Target, a Peptidase C51 domain-containing protein from Pseudomonadota: MRKILVAAAVLSAFVSSAAEARSHHRHRHYAHSGRPAAWCGWYMRTQVGSDPGPQYNLARSWARYGSNAGGPSIGTIVVWRHHVGKIVGQQNGQWIVQSGNDGHGVRARPRSLAGAIAFRNAYASF

Starting minibinder: NEELEMELMEEFAKELRKAVSPDFDEKDFEKFIEGFRERNKKRMESWSEEEKQLFKEMQTDAAIHILEDMMESQ

The two are predicted to dock like this:
């Protein structure tokens, strides 16, 4: 409980105004050569057939990768605002999502797709 | 410089993990937040607004994963 309060306070100290972020159609310059502290996007870069570049370290950037899948299906990339993974199965009515930075590693486990902002098909099967 | 960004992001993540650990003294919370704000401001003070925003978005991704990891371990 108190750990959640600490993290919420830290996050609120970071919140930038929408004015700082609005209206910029700019590609990202912040390339990362190694695994960043938030690495679900970085992991997905290592999994798709051709690395789309370091701007995809940011989870939500995956919402523009590949083509629109129109919904969840096995083999598609599911994107949330702060997480990204691949749908790899379905069990007992639950989608099984494989993703990096799921805890301290890579896991495939049931995950709700609530809050997902996109479902993407990669350019090639992976 | 991307190596600098990586180093600063790792520093941020270490600070946050310490703050959410069982060893963190809650009496130090206000001092931690104020010191954190100043350090973060200095990390980015020479950067464009776009660079600052991108870095903050990556910090948010990292913070959410750190939080989720700590909650799962409970």
């Amino acid at each position: 409980m108190r750990k959640i309060l600490v993290a919420a306070a830290v996050l609120s100290a970071f919140v930038s105004s929408a004015a700082e972020a609005r209206s910029h159609h700019r590609h990202r310059h912040y390339a990362h050569s190694g695994r960043p502290a938030a690495w679900c996007g970085w992991y997905m870069r290592t999994q798709v057939g051709s690395d789309p570049g370091p701007q995809y370290n940011l989870a939500r950037s995956w919402a523009r990768y590949g083509s629109n899948a129109g919904g969840p299906s096995i083999g598609t990339i599911v994107v949330w605002r702060h997480h990204v993974g691949k749908i790899v199965g379905q069990q007992n009515g639950q989608w099984i999502v494989q993703s990096g930075n799921d805890g301290h590693g890579v896991r495939a486990r049931p995950r709700s797709l609530a809050g997902a902002i996109a479902f993407r098909n990669a350019y090639a099967s992976f | 410089n991307e190596e600098l960004e990586m180093e600063l992001m790792e520093e941020f993540a270490k600070e946050l993990r310490k703050a959410v650990s069982p060893d963190f003294d809650e009496k130090d919370f206000e001092k931690f937040i104020e010191g954190f704000r100043e350090r973060n401001k200095k990390r980015m003070e020479s950067w464009s607004e776009e660079e600052k925003q991108l870095f903050k978005e990556m910090q948010t991704d990292a913070a959410i994963h750190i939080l989720e990891d700590m909650m799962e371990s409970q």

All structures and binding outcomes here are computed predictions, not experimental measurements.

## Trial 1

In the starting design, the first reference, binder K56 only grazes target S16. What does K56L do?

Prediction: The modelled interface is essentially unchanged, so the reference stays. L56 rests against target S17, while binder M6 loses contact with target G34.

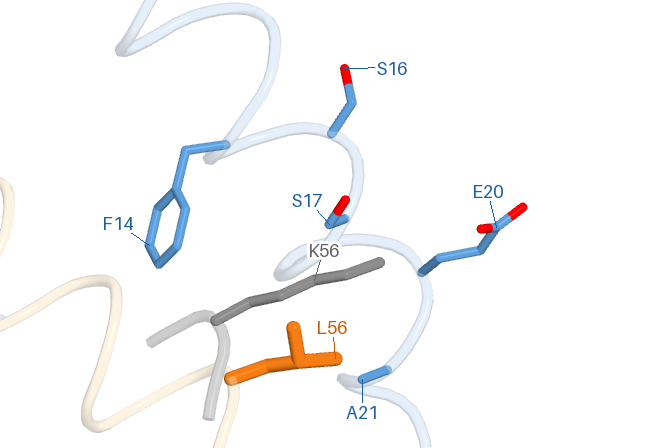
K56L near target S16 and S17, with the old side chain gray, the new one orange and target residues blue. Each close-up shows one of several predicted models, with close polar atoms joined by dashes; only those that persist from model to model count as bonds in the text.

## Trial 2

Binder A63, in helix 3, lightly touches target L11. How does A63K fare?

Prediction: The modelled interface deteriorates sharply, with no reliable pose. A long, charged lysine probably fits poorly beside the nonpolar leucine.

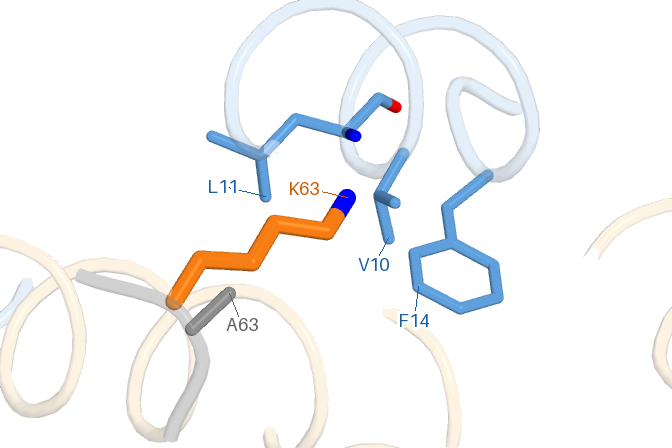
A63K overlaid on the reference pose, near target V10, L11 and F14.

## Trial 3

Binder E57, in helix 3, lies against target R60 and forms a salt bridge with it. What follows from E57Q?

Prediction: The modelled interface deteriorates, and the binder's placement becomes uncertain. Glutamine is similar in size but neutral, suggesting that the negative charge matters.

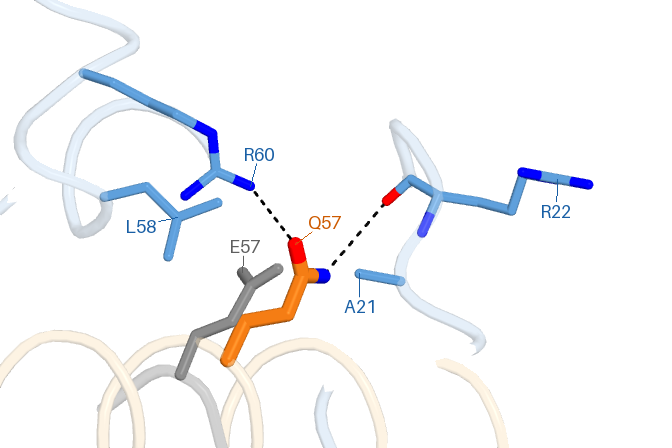
E57Q with target L58 and R60.

## Trial 4

Binder F36 contacts target V10 and F14, while binder Q59 and M70 meet target F14 and K3, respectively. What happens with F36W/Q59W/M70R?

Prediction: The modelled interface deteriorates greatly, leaving no dependable pose. The tryptophans may crowd target F14, or arginine may repel target K3, but the effects cannot be separated.

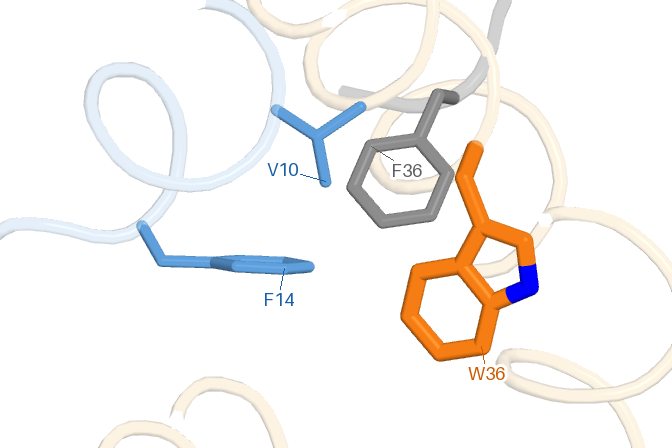
F36W overlaid on the reference pose, near target V10 and F14.

## Trial 5

Binder T60, in helix 3, sits against target loop residue H82. What is the effect of T60V?

Prediction: The modelled interface deteriorates, and no pose is trustworthy. Valine swaps a hydroxyl for a methyl group, so this spot beside histidine may prefer some polarity.

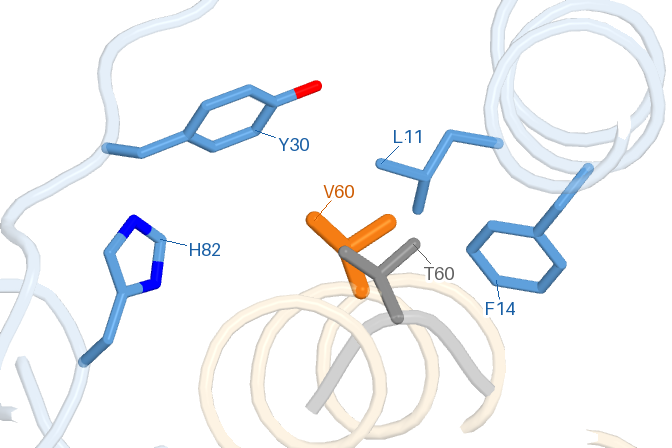
T60V with target F14, Y30 and H82.

## Trial 6

Binder Q53, in helix 3, contacts target A21. How does Q53L compare?

Prediction: The modelled interface holds about level, and the substitution is not kept. L53 has no lasting partner; binder E50 gains contact with target H25, and binder M6 loses target G34.

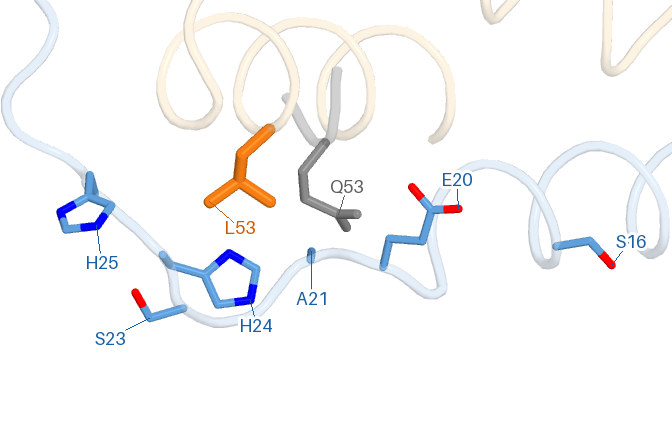
Q53L near target A21 and H25.

## Trial 7

Binder K56, in helix 3, still brushes target S16. What does K56Y do?

Prediction: The modelled interface improves, and this variant becomes the reference. Y56 makes no steady contact. The pose shifts, parting binder F12, L16 and E26 from target F14, V10 and R2, respectively. The contacts do not explain the gain.

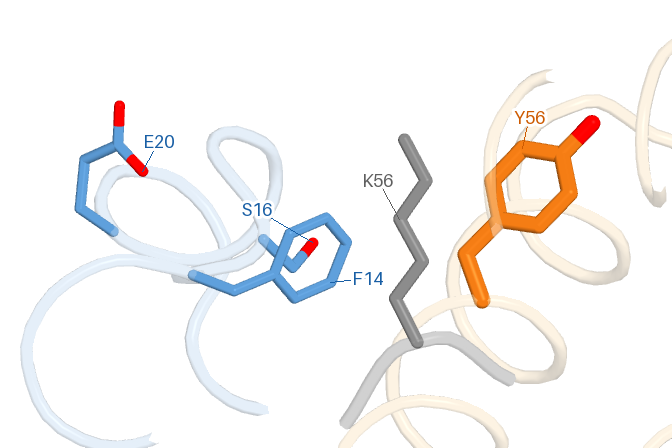
K56Y near target F14, S16 and E20.

## Trial 8

Binder D61, in helix 3, lies against target H82 and hydrogen-bonds to it and to the backbone of target A59. How does D61Y fare?

Prediction: The modelled interface deteriorates severely, and the binder cannot be placed reliably. A bulky ring probably cannot reproduce the compact carboxylate's link between these target residues.

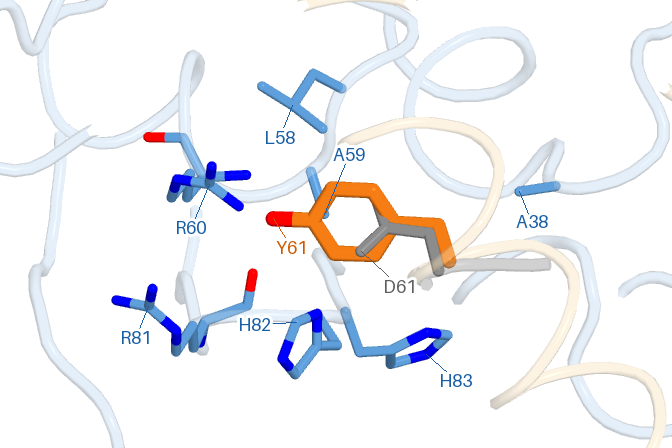
D61Y overlaid on the reference pose, near target A59 and H82.

## Trial 9

Binder D69 hydrogen-bonds to target H104, while binder E26 and M70 now lack steady partners. What follows from E26V/D69T/M70Y?

Prediction: The modelled interface deteriorates markedly, with no convincing pose. Losing the bond from D69 is a plausible cause, though the other substitutions may contribute.

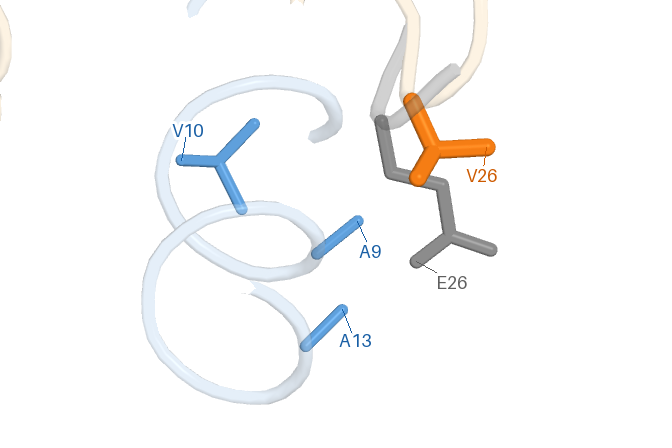
E26V overlaid on the reference pose, near target A9, V10 and A13.

## Trial 10

Binder H65, in helix 3, hydrogen-bonds to target H83 and rests on target N101. What happens with H65N?

Prediction: The modelled interface deteriorates steeply, and the pose is uncertain. Asparagine can also form hydrogen bonds, but likely lacks the reach and packing surface of the histidine ring.

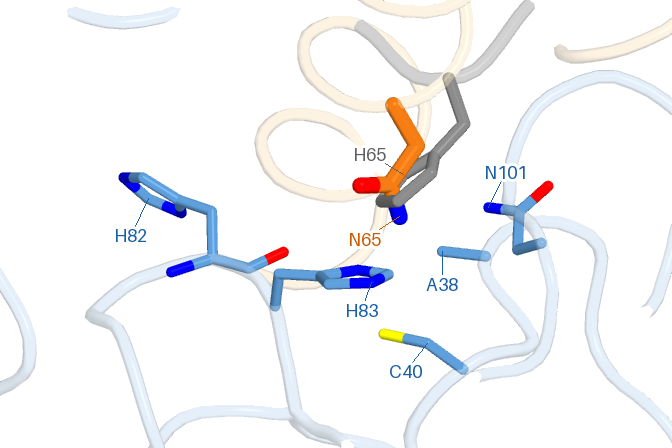
H65N with target C40, H83 and N101.

## Trial 11

Binder E68, in helix 3, has no persistent target contact. What is the effect of E68G?

Prediction: The modelled interface deteriorates greatly, and no reliable pose emerges. Contacts offer no explanation, but flexible glycine may destabilize the helix that presents binder H65 and D69.

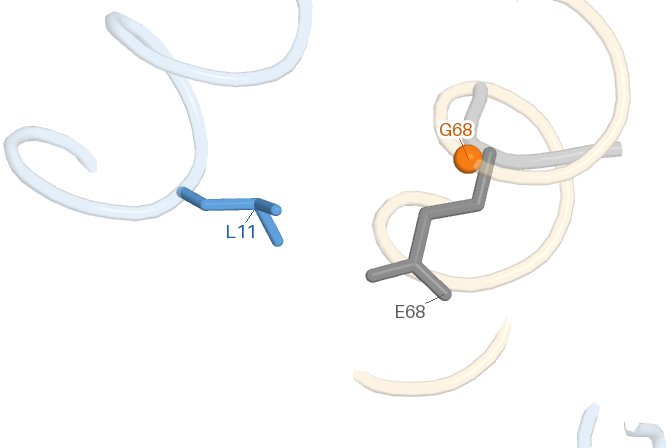
E68G overlaid on the reference pose, near target L11.

## Trial 12

Binder D61 links target H82 and the backbone of target A59 through hydrogen bonds. How does D61S compare?

Prediction: A large deterioration of the modelled interface follows. S61 still bonds to H82, but loses its packing there and the bond to A59. Binder M58 and A62 also lose target N57 and A38, respectively. With tyrosine apparently too large and serine too short, aspartate's reach and charge seem well matched to this site.

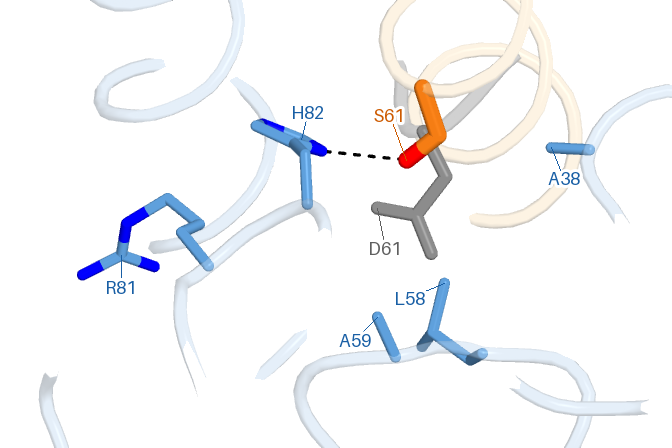
D61S with target A38, A59 and H82.

## Trial 13

Binder E51 contacts target H29, whereas binder R37 and M71 have no regular partners. What does R37Y/E51T/M71Y do?

Prediction: The modelled interface deteriorates. None of the new side chains engages the target steadily, although a shifted pose brings binder M9 onto target W39 and binder A63 onto target V10. The lost H29 contact may matter, but no substitution is tested alone.

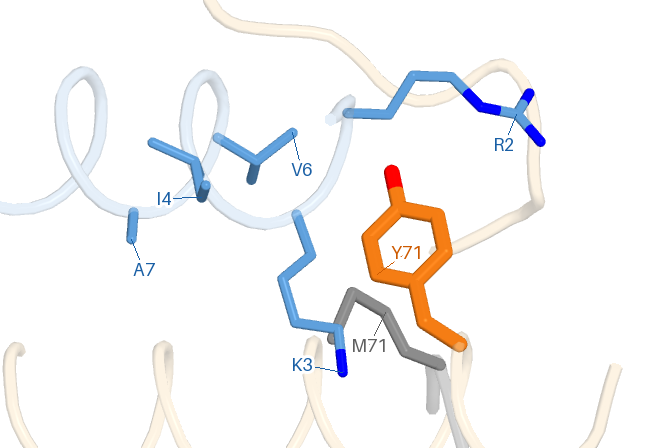
M71Y near target K3, I4 and A7.

## Trial 14

Binder E57 touches target L58 and R60, forming a salt bridge with the latter. How does E57D fare?

Prediction: The modelled interface improves, so E57D joins K56Y in the reference. D57 keeps the salt bridge and the L58 contact but stops packing against R60. As the pose shifts, binder D69 settles against target H104 and binder A62 leaves target A38. The shorter acid may preserve the charge pair while seating the helix better.

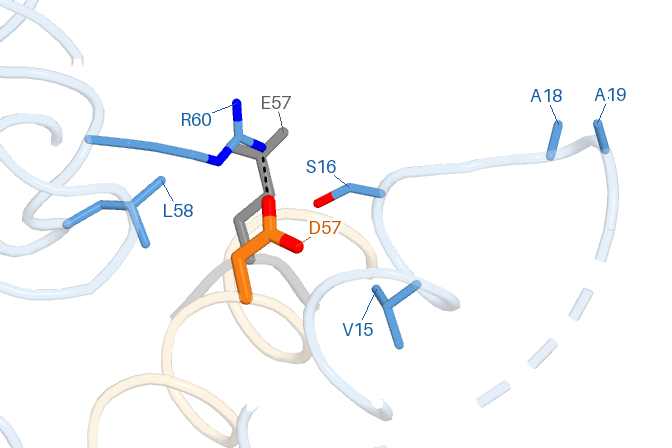
E57D with target L58 and R60.

## Trial 15

Binder D57 contacts target L58 and pairs with the charge of target R60. What follows from D57W?

Prediction: The modelled interface deteriorates sharply, with no credible pose. Like glutamine, tryptophan cannot form the salt bridge, and its bulk probably adds to the cost.

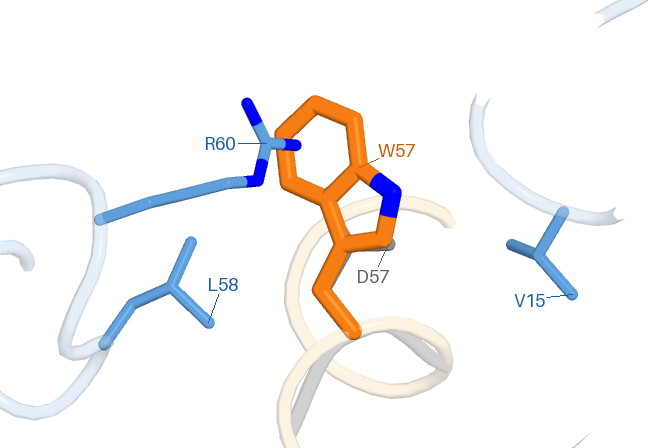
D57W overlaid on the reference pose, near target L58 and R60.

## Trial 16

Binder D25, in a loop, has no steady target contact, and binder M70, in helix 3, just grazes target M1. What happens with D25N/M70F?

Prediction: The modelled interface improves, and both substitutions enter the reference. F70 lies against target I4, and in the shifted pose binder D57 packs against target R60. The nonpolar contact with I4 may help, though neither substitution can be credited alone.

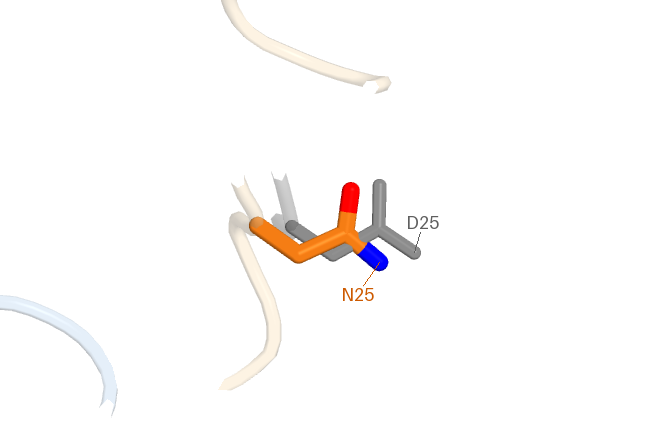
D25N, with no target residue close enough to be drawn.

## Trial 17

Binder F29 and E34, in helix 2, and Y56, in helix 3, all lack lasting target contacts. What is the effect of F29I/E34D/Y56K?

Prediction: With these substitutions the modelled interface improves, and all three pass into the reference. The pose shifts, but none of the new residues holds a target contact, leaving the gain unexplained. Position 56 returns to lysine, so tyrosine appears dispensable in this combination.

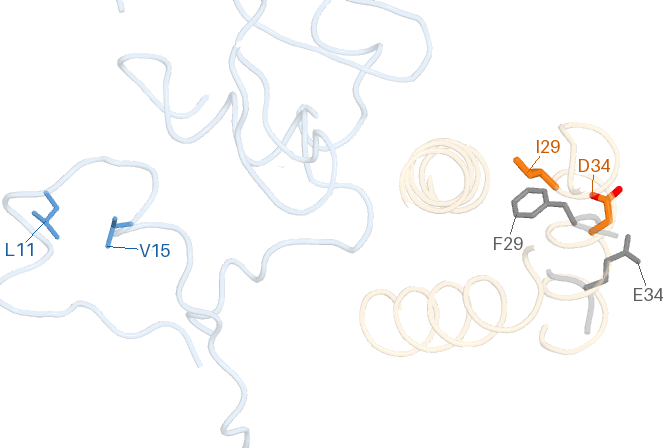
F29I/E34D with target L11 and V15.

## Trial 18

Binder A62, in helix 3, nestles against target loop residues A37 and A38. How does A62S compare?

Prediction: The modelled interface deteriorates greatly. The pose moves, and S62 only skims both alanines. A hydroxyl probably suits this snug, nonpolar patch poorly.

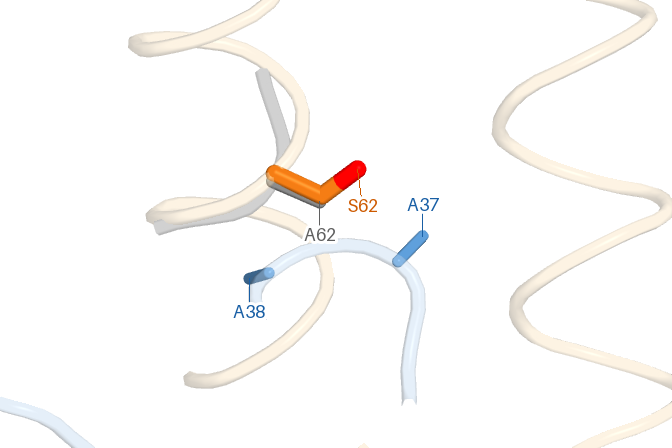
A62S with target A37 and A38.

## Trial 19

Binder H65 contacts target C40 and N101 and hydrogen-bonds to target H83. Binder D69 touches target G103, and binder I29 has no steady partner. What does I29M/H65N/D69E do?

Prediction: The modelled interface deteriorates severely, leaving the pose unsettled. H65N may be enough to account for this, given its effect alone in trial 10.

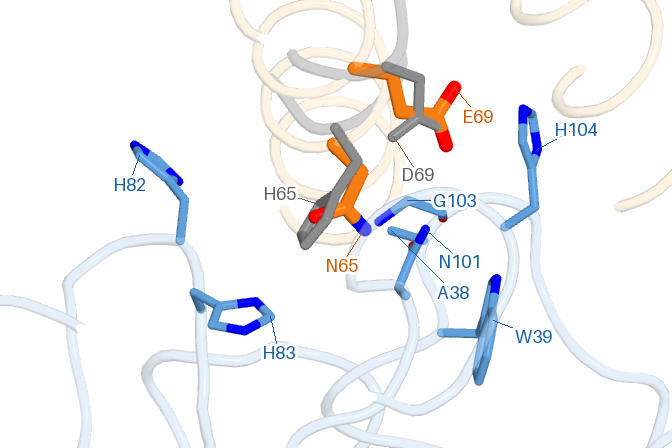
H65N/D69E overlaid on the reference pose, near target H83, N101 and G103.

## The final design

The best design is the reference from trial 17: NEELEMELMEEFAKELRKAVSPDFNEKDIEKFIDGFRERNKKRMESWSEEEKQLFKDMQTDAAIHILEDFMESQ

It differs from the start by D25N/F29I/E34D/E57D/M70F. Its modelled interface is greatly improved and is predicted with confidence.

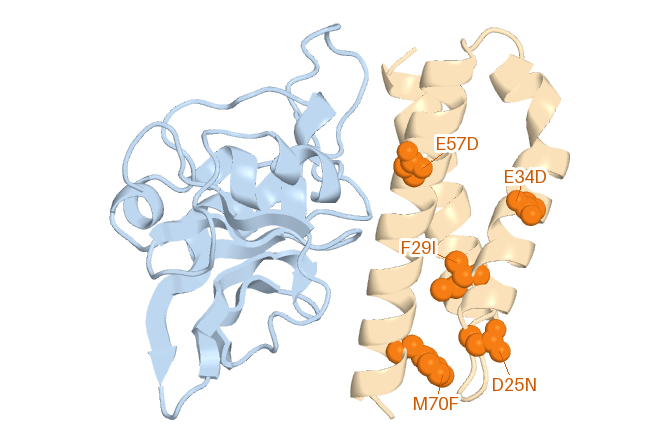
The final complex, with the target pale blue, the binder pale orange and side chains that differ from the start as orange spheres.

## What this target favors

The predictions favor an interface carried by binder helix 3. Position 57 calls for an acid opposite target R60, preferably aspartate. Aspartate also suits position 61, where it links target H82 to the backbone of target A59. Threonine is preferred to valine at 60 beside target H82, alanine to serine at 62 against target A37 and A38, and histidine to asparagine at 65 among target C40, H83 and N101.

Binder M6, M58, I64 and D69 add packing, and binder E72 forms a salt bridge with target R107, but none is varied alone, so their preferences remain open. Positions without steady target contacts can also influence the modelled result.

The predictions disfavor a neutral residue at binder position 57, a bulky or shortened side chain at 61, added polarity at 62, lysine at 63 and a potentially helix-weakening glycine at 68.